# Replacements in a nanobody against an archaeal ADP-ribose pyrophosphatase

Target, archaeal ADP-ribose pyrophosphatase: MEHQRPRITAAVLVEKDGKFLLAERNKQNYNGYWVIPGGGVQFGETLKDAAVRELKEETNIDADIIKQICYKEIINVPGNYHSIVFYYLAKPKNNNIKAKGDVSQAKFFSIEEIKKLKIAESVELVLKEAGFWK

Starting nanobody (numbered sequentially along the chain): QVQLQESGGGLVQPGGSLRLSCAASGSTSSIFSMGWYRQVPGKERELVATITNGGITNFADSARGRFTISRGNAKNTVYLQMNNLKPEDTAVYYCWSLDTDPDGLETWGQGTQVTVSS

Predicted structure:
């Protein structure tokens, strides 16, 4: 693109019975990160539709959005990177987890299990904002 | 975690050239940008040049026109070609990367000394 613009990303924290769905990025040398499923918002797509679409594409989970939890801005002008990520809370409509694409695994974890994982910084932040992190 | 290893620093006369190389290893699949900063003792680290995985570059004014930046074919290596070097370019040069997974994380190399001596 000739003019730089922020990219918009939507992600969804799926909660069931005190456990949370995370996806592992394809890893190298055991150093992959668990993240909240999500991805870029397409032209003509709402934030909620993008979050649900990315969730389905990455994990095969359908979900009902409950609310927006928070957003995060990632700005690095020297690196030519600017992203706004919107995070939603959702409940799953099915339990047929199947990791797809650049996701190597997807699974529900309790908070105690998440504390033992290698997680993206946003996972802890979003869980705290939603009131689940203890 | 990404690890960065610089090479190519050294001593050069004014007007000379050097090529710095930096190789990234570890969890490199989400590196969005790589580049170079430099630091003179007692001063803050400053931008020299960056390049995105799509080839978009950013240069400090002091480097524009004299330096070029490129990424290798696998995009896990970044090169800084420094031409027409001046004593003011003397600094420790740090490789830098920006990883969009996780969350815009910056990683720094250990640095390589460039000395331009008249």

All structures and binding outcomes described here were computed, and none was measured.

## L98Q

With L98Q in CDR3, predicted binding was reduced relative to the starting design, which remained the incumbent. Leu98 had packed against target Asn76 and Tyr81, whereas the mutant could not be placed reliably. A polar amide probably suited the tyrosine ring less well than a hydrocarbon side chain.

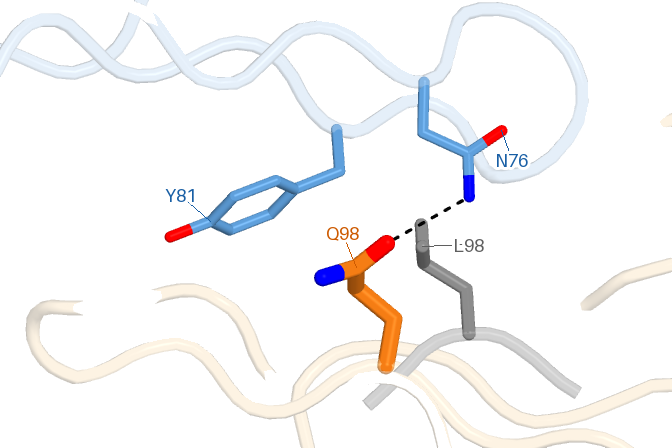
L98Q beside target Asn76 and Tyr81, with the old side chain gray, the new one orange and target residues blue. Only one of the repeated predictions is pictured each time, with dashes for its possible hydrogen bonds; the discussion ignores those that don't recur across predictions.

## E106P

E106P, also in CDR3, was predicted to be strongly deleterious. Glu106 had hydrogen-bonded to target Asn76, and no dependable pose emerged without it. Proline cannot make that side-chain bond and may also have constrained the loop.

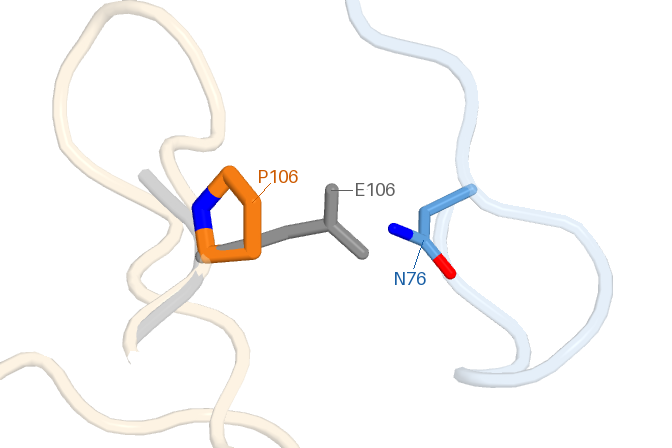
E106P laid onto the earlier pose, with target Asn76.

## S27N, L98R, D101K and G104L

Combining S27N in CDR1 with L98R, D101K and G104L in CDR3 greatly reduced predicted binding and left the pose uncertain. Ser27 and Gly104 had only grazed the target. Lys101 reversed the charge of an aspartate paired with target Arg25, while Arg98 introduced charge where leucine had packed. Either could have been costly, but their effects were not separated.

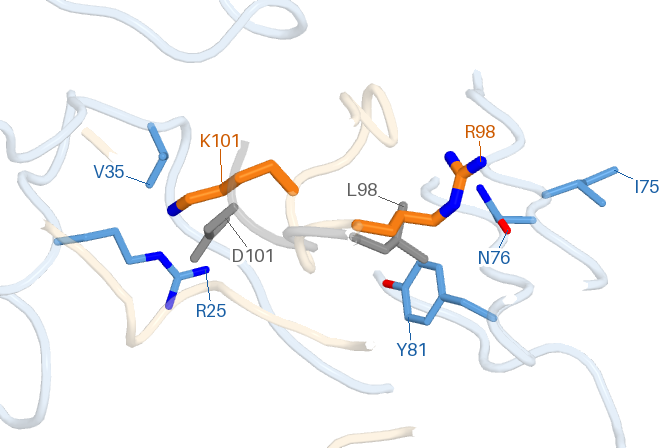
D101K and L98R laid onto the earlier pose, with target Arg25, Val35, Ile75, Asn76 and Tyr81.

## G26A, F32Y, S33N and I56T

The modelled interface deteriorated sharply with G26A, F32Y and S33N in CDR1 and I56T in CDR2. Phe32 had rested on target Tyr81, and Ser33 had hydrogen-bonded to the backbone of target Gly79; the other replaced residues were peripheral. Larger side chains may have crowded this patch, although the mutant gave no trustworthy pose to confirm it.

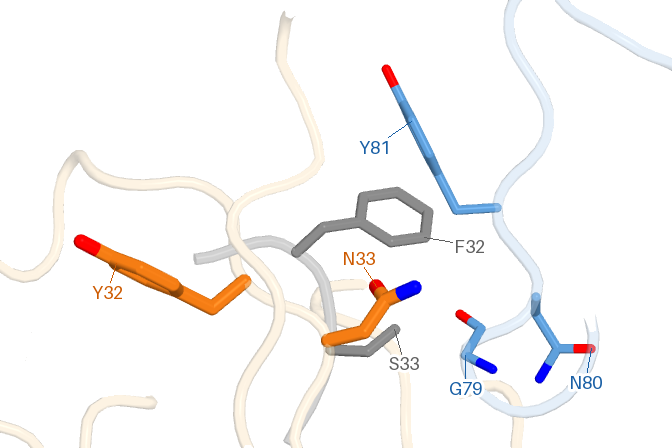
F32Y and S33N laid onto the earlier pose, with target Gly79, Asn80 and Tyr81.

## F32I, T57Y, G104R and E106Q

A mutant carrying F32I, T57Y, G104R and E106Q, spread over all the CDRs, was predicted to bind far worse. Its placement was unresolved. It lacked the aromatic ring that met target Tyr81 and the carboxylate that bonded target Asn76, and it added bulk near target Asn80 and Ile74. No single cause could be assigned.

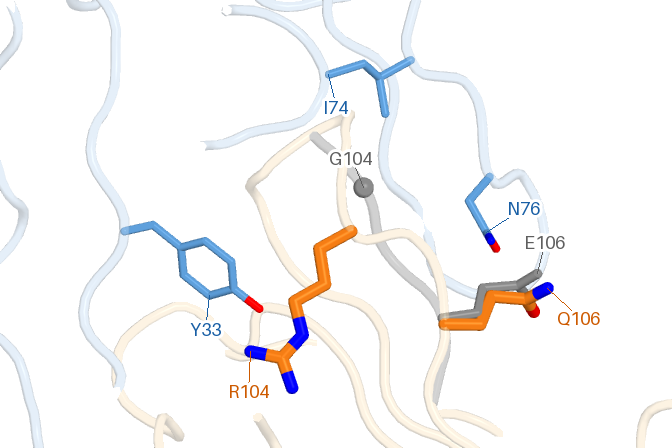
G104R and E106Q laid onto the earlier pose, with target Tyr33, Ile74 and Asn76.

## W96L

The predicted effect of W96L, at the base of CDR3, was strongly negative. Trp96 had lain against target Asn76 and Gly79, and the mutant found no convincing pose. Leucine presumably could not cover the same surface as the broad indole ring.

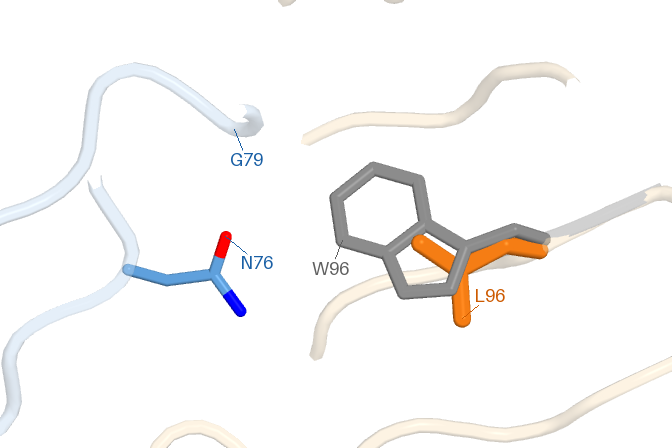
W96L laid onto the earlier pose, with target Asn76 and Gly79.

## D101G

D101G in CDR3 improved predicted binding, and this mutant became the incumbent. The salt bridge from Asp101 to target Arg25 disappeared, the pose shifted, and the Gly101 backbone hydrogen-bonded to target Tyr81. Binder Pro102 left target Tyr33 and Ala120 for Gly38 and Val85, while binder Ser29 and Ser30 reached target Asp102. Glycine's flexibility or small size apparently allowed a loop arrangement worth more than the original ion pair.

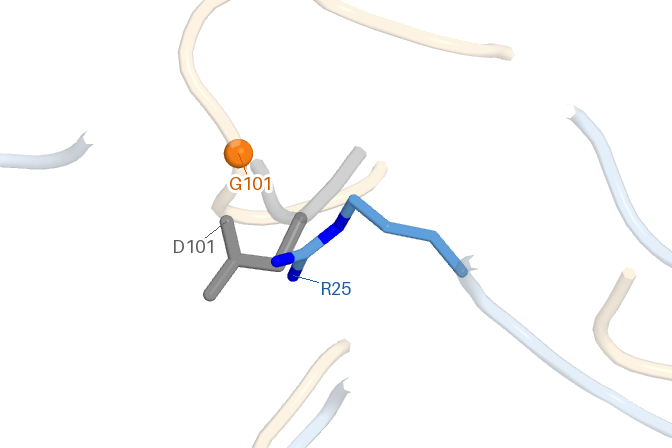
D101G with target Arg25, the old binder laid onto the new pose.

## S30N and P102N

Predicted binding was essentially unchanged by S30N in CDR1 and P102N in CDR3, and neither was retained. The pose moved: Asn30 only brushed target Asp102, and Asn102 exchanged proline's packing on target Gly38 and Val85 for packing and a backbone hydrogen bond with target Tyr33. Binder Asp99 lost a salt bridge to target Arg25, but new CDR1 contacts with target Asn26 and Arg7 may have compensated.

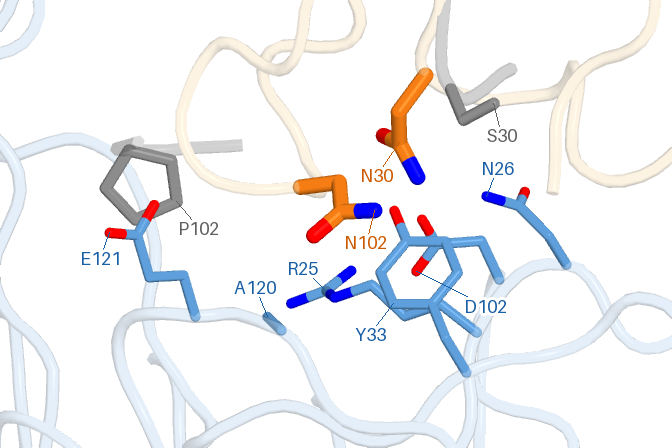
P102N and S30N with target Arg25, Asn26, Tyr33, Asp102, Ala120 and Glu121, the old binder laid onto the new pose.

## F32M, I56V, G101N and E106Q

Together, F32M, I56V, G101N and E106Q were predicted to be highly deleterious. The mutant lacked a credible pose. Asn101 restored a side chain where glycine had bonded to target Tyr81, Met32 removed a ring from target Asn80 and Tyr81, and Gln106 neutralized the partner of target Asn76. Any of these might have contributed; Ile56 had made little contact.

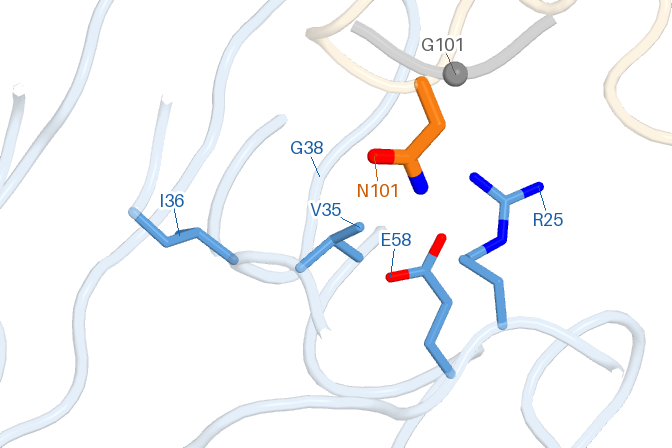
G101N with target Arg25, Val35, Ile36, Gly38 and Glu58.

## S30F and L98I

The modelled interface improved with S30F in CDR1 and L98I in CDR3, and both were carried forward. Phe30 extended serine's contact with target Asp102 to target Gly101, while Ile98 preserved nonpolar packing on target Asn76 and Tyr81. Binder Pro102 also reached target Gly39. The added packing seemingly outweighed the loss of the hydrogen bond from binder Ser29 to target Asp102, though neither replacement could be credited alone.

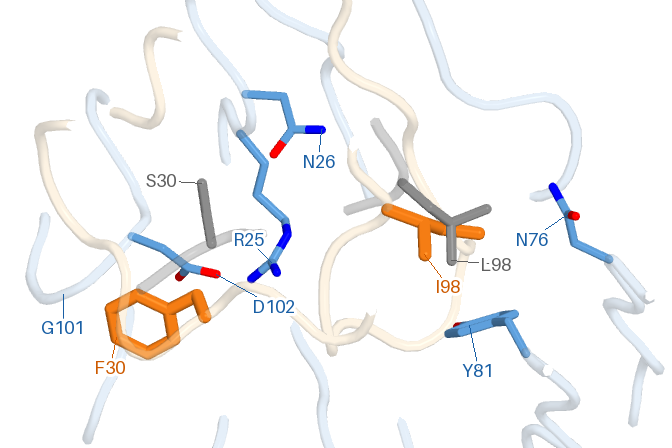
S30F and L98I with target Arg25, Asn26, Asn76, Tyr81, Gly101 and Asp102.

## P102H and G104Y

With P102H and G104Y in CDR3, the design was predicted to bind much worse. His102 hydrogen-bonded to the backbone of target Ile36 and Gly38, and Tyr104 packed on target Ile74, Asn76 and Tyr81. However, the backbone bonds from Pro102 to target Tyr81 and Ser83, and from Gly104 to target Tyr81, were gone. The bulky rings may have displaced the loop, so that their new contacts cost more than they supplied.

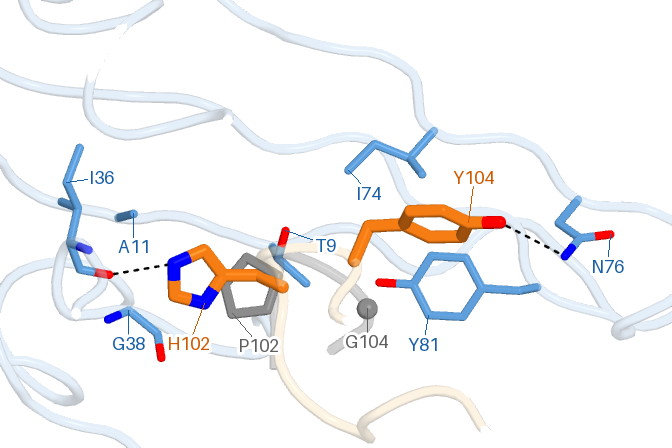
P102H and G104Y with target Thr9, Ala11, Ile36, Gly38, Ile74, Asn76 and Tyr81.

## T50S and I56Y

The CDR2 pair T50S and I56Y was predicted to be neutral, so the incumbent stood. Ser50 kept threonine's hydrogen bond to the backbone of target Pro78 but not its packing, suggesting that the hydroxyl mattered more than the methyl group. Tyr56 lay against target Gln4, as isoleucine had.

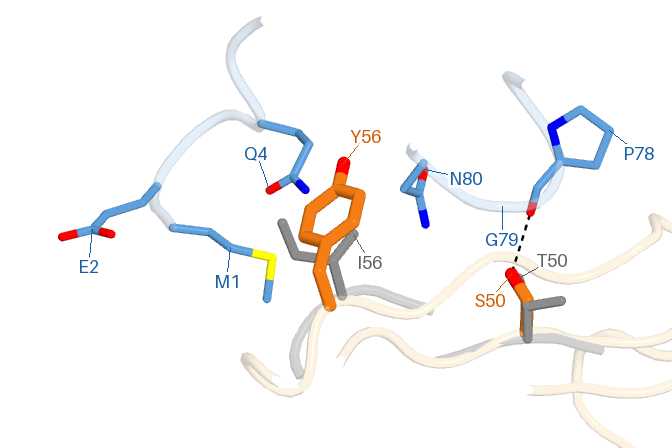
I56Y and T50S with target Met1, Glu2, Gln4, Pro78, Gly79 and Asn80.

## I56Y

On its own, I56Y reduced predicted binding and was set aside. Tyr56 again met target Gln4, but binder Phe32 and Ser33 lost their packing on target Asn80 and Gly79, respectively. Comparison with the preceding mutant suggested that the ring's effect depended on its neighbors, with the smaller Ser50 helping to accommodate it.

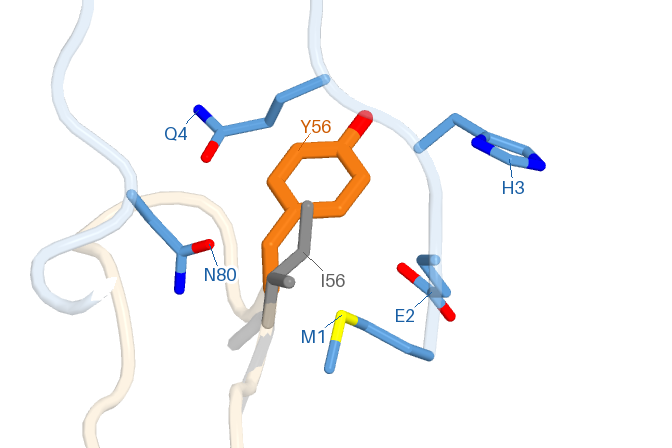
I56Y with target Met1, Glu2, His3, Gln4 and Asn80.

## G101A

G101A in CDR3 had a large negative predicted effect. Ala101 lost glycine's backbone bond to target Tyr81 and made only marginal contact with target Arg25, whose salt bridge to binder Asp99 also broke. Even a methyl group seemed incompatible with this loop arrangement, consistent with the earlier gain on removing aspartate.

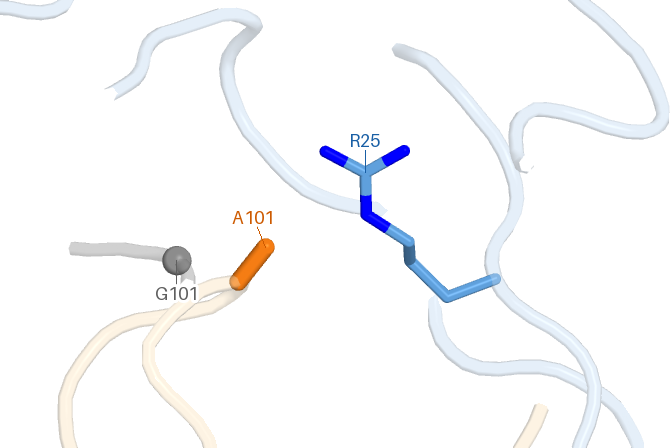
G101A with target Arg25.

## T52W

T52W in CDR2 left predicted binding about the same and was not kept. Trp52 packed on target Asn80, as threonine had, and binder Asn58 gained a hydrogen bond to that residue. This polar site apparently tolerated bulk without rewarding it.

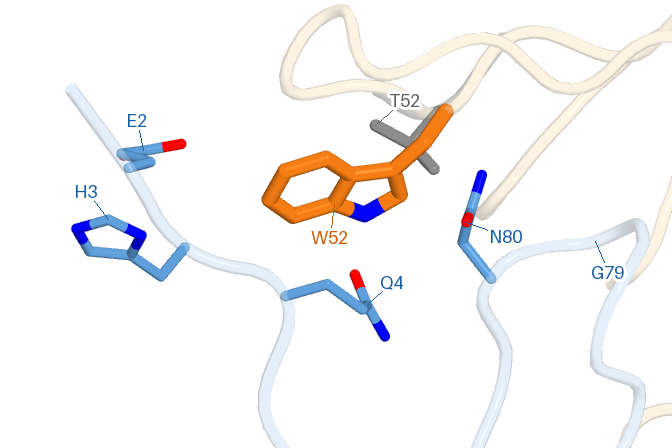
T52W with target Glu2, His3, Gln4, Gly79 and Asn80.

## F30S, T50S, T52N and I56Y

F30S in CDR1, together with T50S, T52N and I56Y in CDR2, was predicted to be beneficial and gave a new incumbent. Where threonine had only packed, Asn52 hydrogen-bonded to target Gln4 and the backbone of target Asn80. Tyr56 now bonded to the backbone of target Glu2 and packed on target Gln4 and Asn80. Ser50 kept the bond to target Pro78, and the restored Ser30 touched target Asp102 but no longer target Gly101. The richer polar network around CDR2 plausibly explained the gain, although no mutant isolated T52N or F30S.

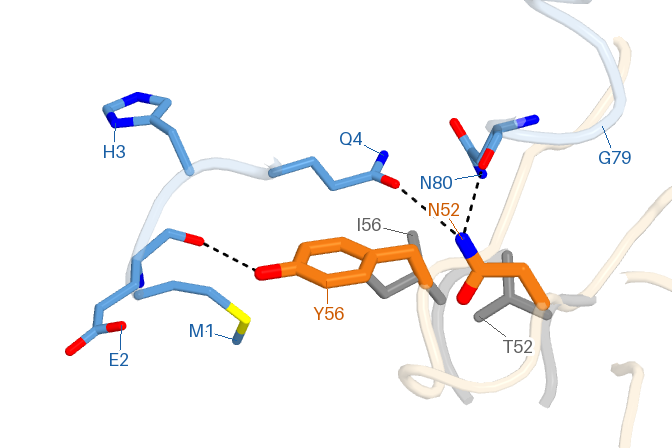
I56Y and T52N with target Met1, Glu2, His3, Gln4, Gly79 and Asn80.

## Resulting design and preferences of the target

The best design carried T50S, T52N, I56Y, L98I and D101G. It had a confidently modelled interface and was predicted to bind far better than the starting nanobody.

Final sequence: QVQLQESGGGLVQPGGSLRLSCAASGSTSSIFSMGWYRQVPGKERELVASINNGGYTNFADSARGRFTISRGNAKNTVYLQMNNLKPEDTAVYYCWSIDTGPDGLETWGQGTQVTVSS

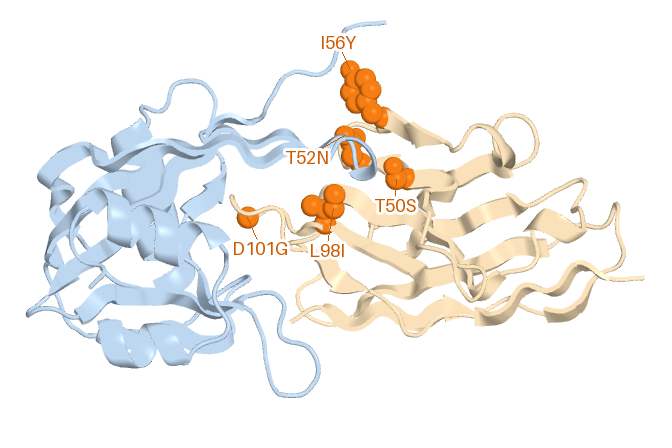
The final complex, with the target pale blue, the binder pale orange and side chains differing from the start as orange spheres.

The predictions favored a binder built around the target segment from Asn76 to Tyr81. That segment was best met by the broad ring of Trp96, an aliphatic residue at position 98, and Glu106 as a hydrogen-bond partner for target Asn76. Binder Phe32 and Ser33 also lined it, although they were only ever replaced in combinations.

In CDR3, the models preferred glycine at position 101. Its backbone, with those of Pro102 and Gly104, bonded to target Tyr81, while binder Asp99 paired with target Arg25. In CDR2, they favored a hydroxyl at position 50 for the backbone of target Pro78, with Asn52 and Tyr56 together engaging target Glu2, Gln4 and Asn80. Binder position 30 was more permissive.

The predictions argued against a side chain at binder position 101, a polar residue at 98, leucine at 96, proline at 106, paired bulky rings at 102 and 104, and Tyr56 without accompanying changes in CDR2.